# Fitting a minibinder to a *Fusobacterium* pyridoxamine 5'-phosphate oxidase-like domain

How can a small helical protein cover a surface that is both oily and charged? This site, on a pyridoxamine 5'-phosphate oxidase-like domain-containing protein from *Fusobacterium*, mixes aromatic and aliphatic side chains with acids and lysines. Nonpolar groups favor burial, while charges need water or a partner. Every structure and every effect on binding described here comes from computation rather than experiment.

Target sequence: MDLLKEFHKIMEEQSDIALATSVNDIPNVRIVSFYFCSDENILYFGTFKDEVKTKEFEKNNKVSFTTIPKESEEFARTNCGIVKKSNLPMSDFKQVICEKVPGYKEIIDNFEEKLVLYEISFKEVAITINYDEYKIVL

Starting binder, 75 residues: MKKKIDKESDEEAREEKKELIKAALAAIAKSGNSSSIREYLKDYLEELEKADINNISLEDLKKVIGVILKLLKNE

The site includes the target's strand residues D16, I31, F48 and L115, its loop at V101 to G103, and a helical stretch from Y104 to K114. The binder faces it mainly with helices 2 and 3. Each trial makes substitutions in the best design so far and is compared with that design.

## Binder positions 68 and 40

Problem 1. Is there any predicted binding penalty from I68A, in the binder's helix 3?

Solution. Yes, a large one. I68 rests against the target's I107, whereas alanine only grazes I107 and F48. Trimming the side chain to a methyl group probably leaves nonpolar surface poorly covered. I68 stays.

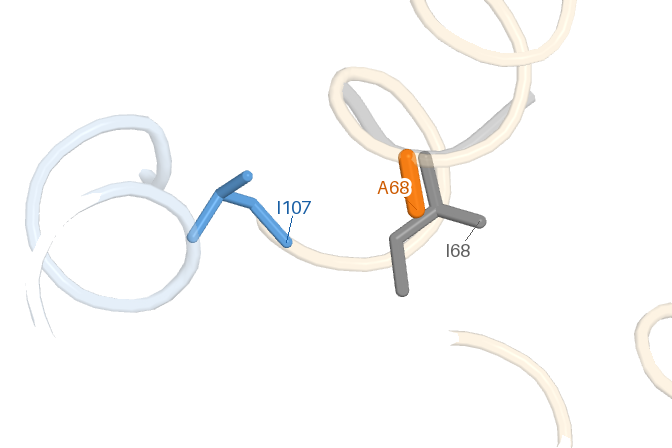
I68A beside the target's I107, with the old side chain gray, the new one orange and target residues blue. Each close-up shows one of several predicted models, with close polar atoms joined by dashes; a bond that most other predictions lack is treated as absent in the text.

Problem 2. If we make Y40K in helix 2, do we lose predicted affinity?

Solution. No, we gain it. Tyrosine lies against the target's F111 and K114. Lysine keeps both contacts and adds a hydrogen bond to the backbone of the target's N110. Its two-part chemistry may suit this spot: the hydrocarbon stem can cover a ring while the amino tip reaches a polar partner. Y40K is carried forward.

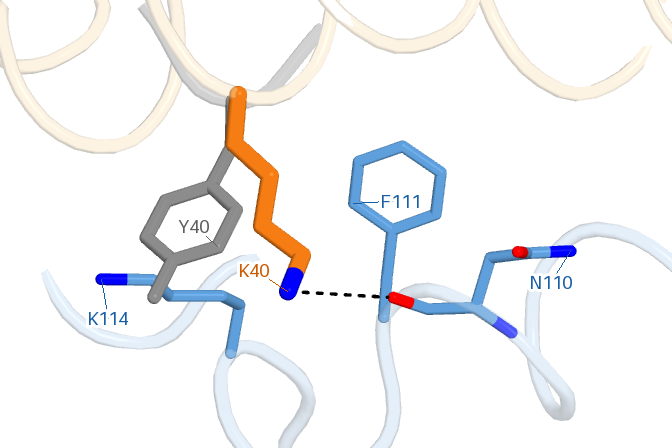
Y40K with the target's N110, F111 and K114.

Problem 3. We would like to know whether K40D/I68V should be considered a downgrade from the best design so far.

Solution. Yes, a large predicted downgrade, and the binder adopts a different pose. Position 40 leaves the target's N110, F111 and K114 to form a salt bridge with its K53. Valine at 68 loses the target's I107 and finds no lasting replacement. Both side chains are shorter, and either could cause the shift. Neither is kept.

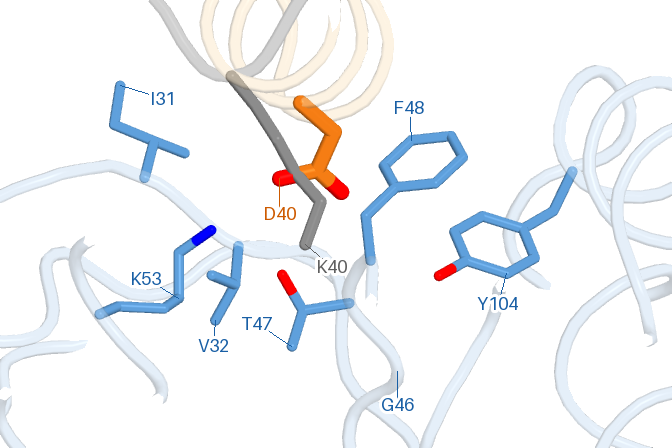
K40D, with the old binder laid onto the new pose, near target residues including F48, K53 and Y104.

## The binder's loop at 32 and 33, with helices 2 and 3

Problem 4. Does G32K/L71N carry a predicted binding penalty?

Solution. Yes, a heavy one, and the variant cannot be placed reliably on the target. The binder's G32 has no steady contact to lose, but L71, in helix 3, nestles against the target's T47, F48 and L115. Putting a polar amide into that largely nonpolar setting is the likelier problem, though the pair does not isolate it. Both substitutions are dropped.

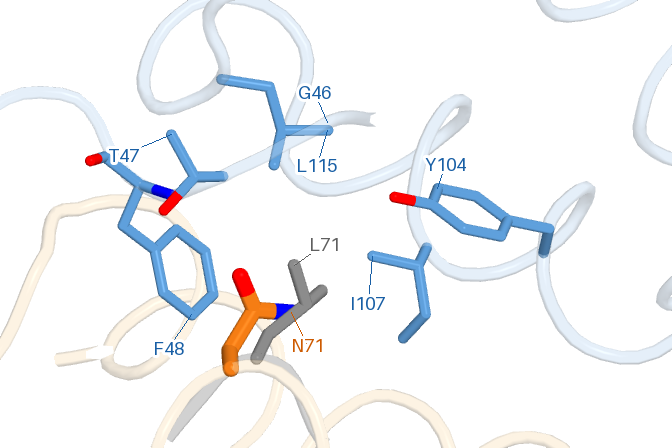
L71N, with the variant laid onto the earlier design's pose, near target residues including T47, F48 and L115.

Problem 5. If we make G32D/K63N, does predicted affinity fall?

Solution. No, it rises. Loop position 32 has no steady target contact before or after, and position 63, in helix 3, touches the target's P102 as either lysine or asparagine. The binder's Y44 even loses its hydrogen bond and packing with the target's E106. The contacts do not explain the gain, and neither substitution can take sole credit. Both join Y40K in the best design so far.

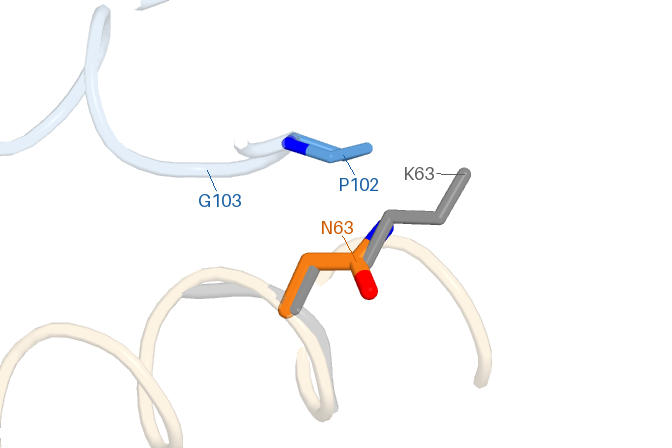
K63N beside the target's P102 and G103.

Problem 6. Should N33S/K40F be considered a downgrade?

Solution. Yes, the predicted loss is large. The binder's N33 only brushes the target's F48, while serine forms a hydrogen bond to its E51. Phenylalanine at 40 keeps lysine's packing against the target's F111 and K114, and the binder's Y44 regains its hydrogen bond to the target's E106. These contacts give no clear reason for the loss. Phenylalanine lacks the polar tip of both lysine and tyrosine, which might matter, but N33S could also be responsible. We keep N33 and K40.

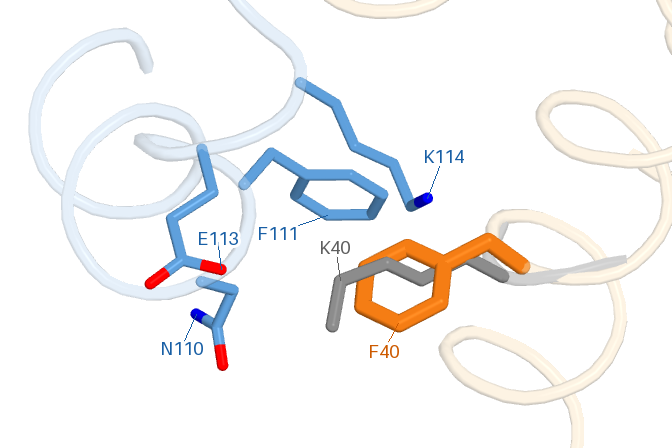
K40F with the target's N110, F111, E113 and K114.

## Binder helix 1

Problem 7. Is any binding penalty expected from E11P?

Solution. Essentially none, and no bonus either. Neither residue makes steady contact with the target. Proline often disrupts helices, so this result may simply reflect distance from the interface and says little about folding stability. E11 stays.

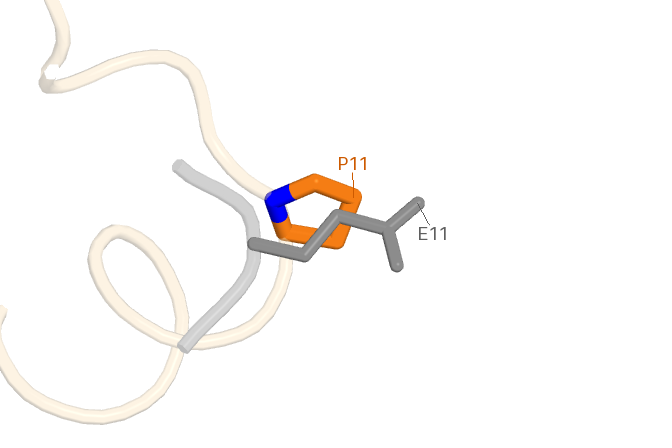
E11P, with no target residue close enough to be drawn.

## Binder helix 3 and the tail

Problem 8. If we make I68E, do we lose predicted affinity?

Solution. Yes, it falls sharply, and no trustworthy pose emerges. A carboxylate replaces the hydrocarbon that meets the target's I107. Shielding a charge from water without a partner is costly, so this result and I68A together suggest that the position needs nonpolar bulk. I68 is retained.

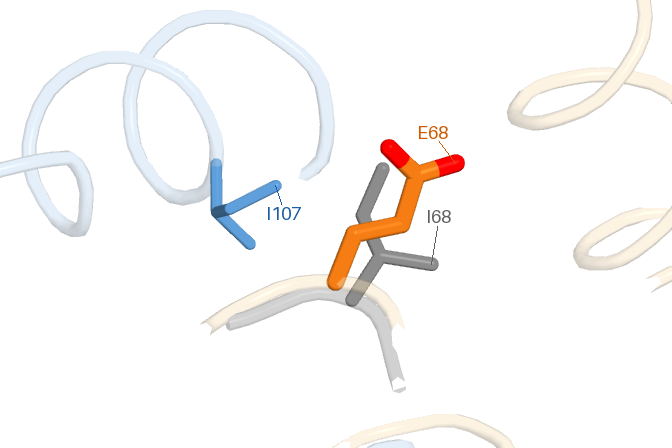
I68E beside the target's I107.

Problem 9. We would like to know whether the K70E variant, altered in helix 3, is a downgrade.

Solution. Yes, a major one in the prediction. K70 lies against the target's D16 and I31 and forms a salt bridge with D16. With glutamate there, the binder takes a different pose, and E70 pairs with the target's K114. The reversal probably turns attraction to D16 into repulsion, and the new salt bridge does not make up the loss. K70 stays.

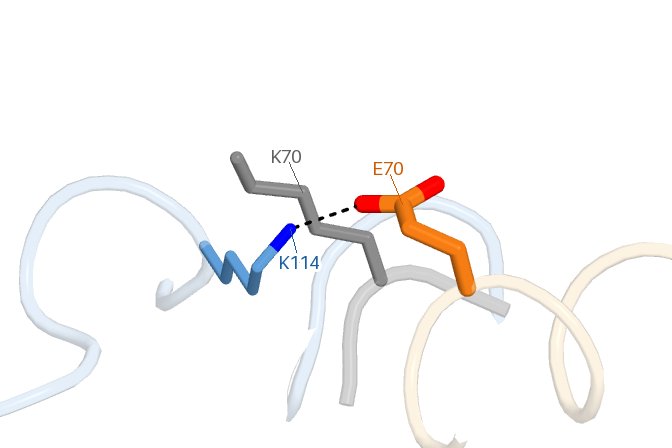
K70E, with the old binder laid onto the new pose, beside the target's K114.

Problem 10. Any predicted binding penalty from I68F/E75D?

Solution. Yes, a large penalty. Phenylalanine keeps contact with the target's I107 and also reaches its F111, while the binder's N33 gains a hydrogen bond to the target's E51. At the binder's tail, however, E75 forms a salt bridge with the target's K53, whereas the shorter aspartate merely skims its V52. The lost charge pair, an awkwardly fitting ring, or both may outweigh the additions. Neither substitution is kept.

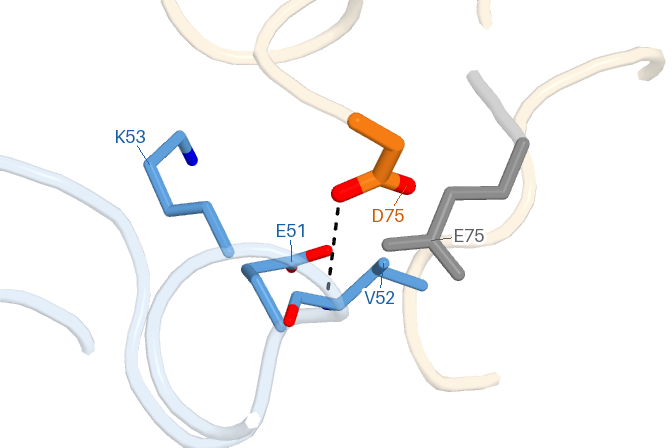
E75D, with the old binder laid onto the new pose, near the target's E51, V52 and K53.

Problem 11. If we make N63V/V64L in helix 3, do we give up predicted affinity?

Solution. Yes, affinity is expected to fall. Position 63 still touches the target's P102, while position 64 switches from the target's E106 to its I107. Leucine against isoleucine looks chemically reasonable, so the contacts leave the loss unexplained, and either substitution may contribute. N63 and V64 remain.

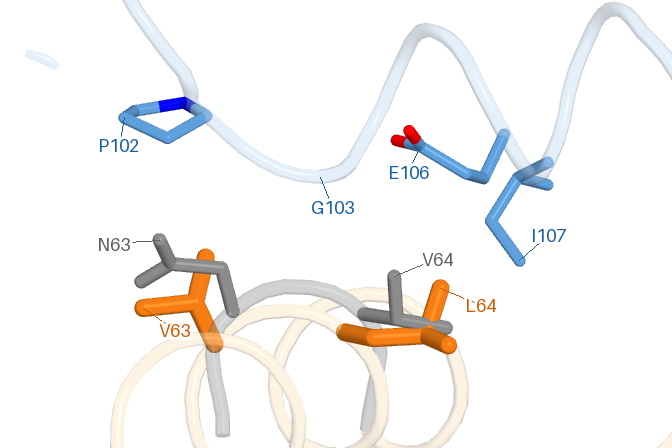
N63V/V64L with the target's P102, G103, E106 and I107.

## Where binder helices 2 and 3 meet the target's aromatic residues

Problem 12. Should we count L41E, in helix 2, as a downgrade?

Solution. Yes, a steep predicted downgrade, with no dependable pose. L41 sits against the target's F48 and F111. These rings offer good nonpolar packing for leucine but little compensation for a buried negative charge, which plausibly explains the result. We keep L41.

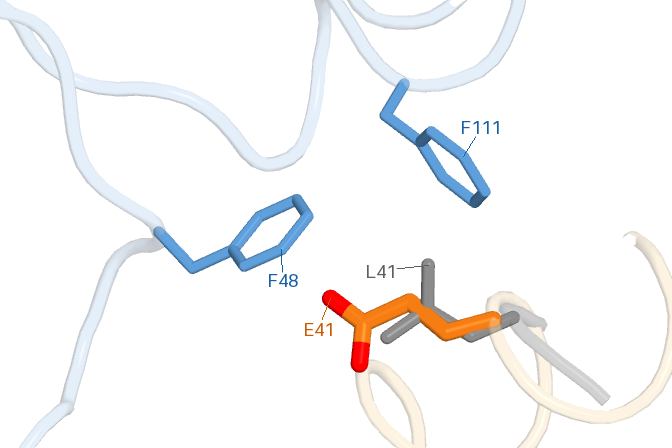
L41E with the target's F48 and F111.

Problem 13. Does the model assign a binding penalty to K40V/I68Y?

Solution. Yes, a severe one, and the binder's placement becomes uncertain. Valine may be too short to reproduce K40's contacts with the target's F111 and K114. Tyrosine brings a broad ring and a hydroxyl to where I68 meets the target's I107. We cannot separate these possibilities, and both substitutions are discarded.

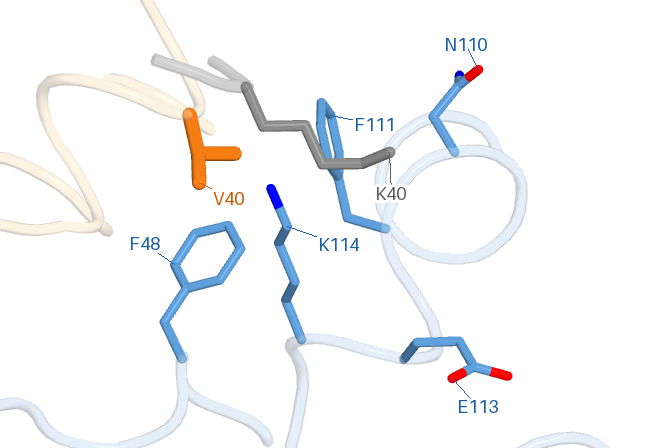
K40V near target residues including N110, F111 and K114.

Problem 14. If we make V67Y in helix 3, do we lose predicted affinity?

Solution. Yes, a great deal, and the prediction settles on no convincing pose. V67 fits against the target's G103, Y104 and I107. Because glycine has no side chain, valine can approach the target's backbone closely, and tyrosine probably needs more room than is available. V67 stays.

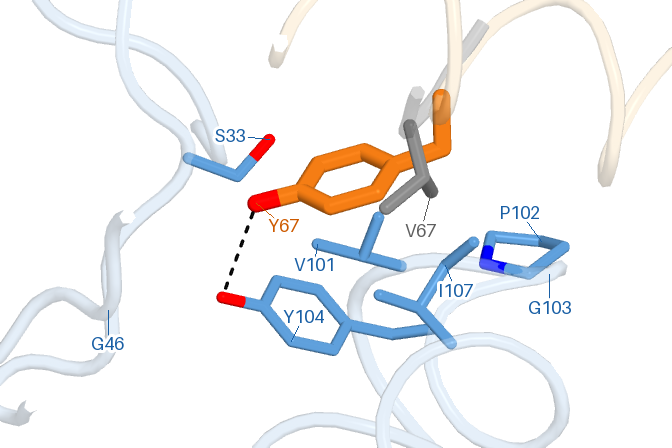
V67Y near target residues including G103, Y104 and I107.

Problem 15. We would like to know whether K40Q/L41F is a step down from the best design so far.

Solution. Yes, a long step down in predicted binding. Glutamine keeps contact with the target's F111 and K114 and forms a hydrogen bond to its N110 backbone. Phenylalanine meets the target's F48 and F111, just as leucine does, and the binder's N74 gains contact with the target's R30. No lost contact accounts for the result. Crowding at 41 or removal of the charge at 40 could contribute. Neither substitution is adopted.

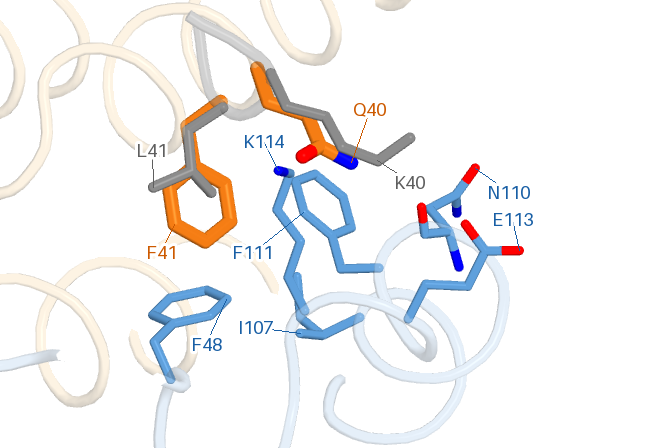
K40Q/L41F near target residues including F48, N110, F111 and K114.

Problem 16. Any predicted binding penalty from Y44W/V67S?

Solution. Yes, a large one. In helix 2, tryptophan preserves Y44's packing on the target's N110 and F111 and adds a hydrogen bond to N110. Serine at 67 only grazes the target's V101 to Y104 and I107, where valine sits firmly against G103, Y104 and I107. The binder's V64 gains contact with the target's G103, but L71 loses the target's L115. Looser packing along helix 3 is a plausible cause, although tryptophan may share responsibility. Both substitutions are dropped.

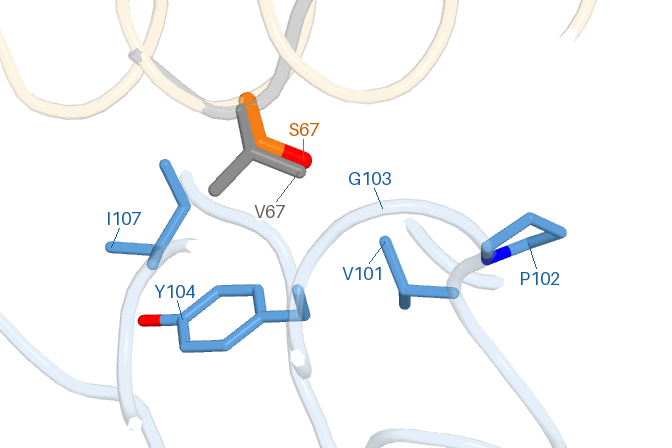
V67S with the target's V101, P102, G103, Y104 and I107.

## The whole interface

The best design overall comes from trial 5 and carries G32D/Y40K/K63N. It is predicted to bind far better than the starting design, with a confidently modelled interface.

Final binder: MKKKIDKESDEEAREEKKELIKAALAAIAKSDNSSSIREKLKDYLEELEKADINNISLEDLKNVIGVILKLLKNE

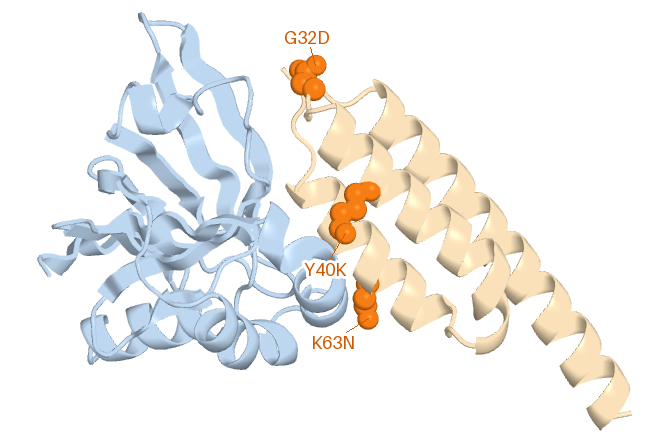
The final complex, with the target pale blue, the binder pale orange and the side chains that differ from the start as orange spheres.

What does this target want? The predictions favor a center of medium-sized aliphatic side chains. The binder's L41 covers the target's F48 and F111, V67 fits against its G103, Y104 and I107, and I68 also meets I107. The binder's L71 covers the target's T47, F48 and L115, though its role is tested only in a pair. Binder residues I37, Y44 and V64 extend the packing.

Around that center, the predictions favor long side chains with charged tips. At binder position 40, lysine outperforms tyrosine beside the target's F111 and K114. The binder's K70 supplies a positive charge for the target's D16, and its K73 and E75 pair with the target's D50 and K53, respectively. D32 and N63 are favored together, for reasons that remain unclear.

The predictions argue against acids at binder positions 41, 68 and 70, alanine at 68 and tyrosine at 67. Aromatic rings at 41 or 68 and small polar residues at 67 or 71 also appear only in variants predicted to bind far worse, though always alongside a second substitution. An extra hydrogen bond or salt bridge is no guarantee of better predicted binding, so preserve the fit of the nonpolar center first.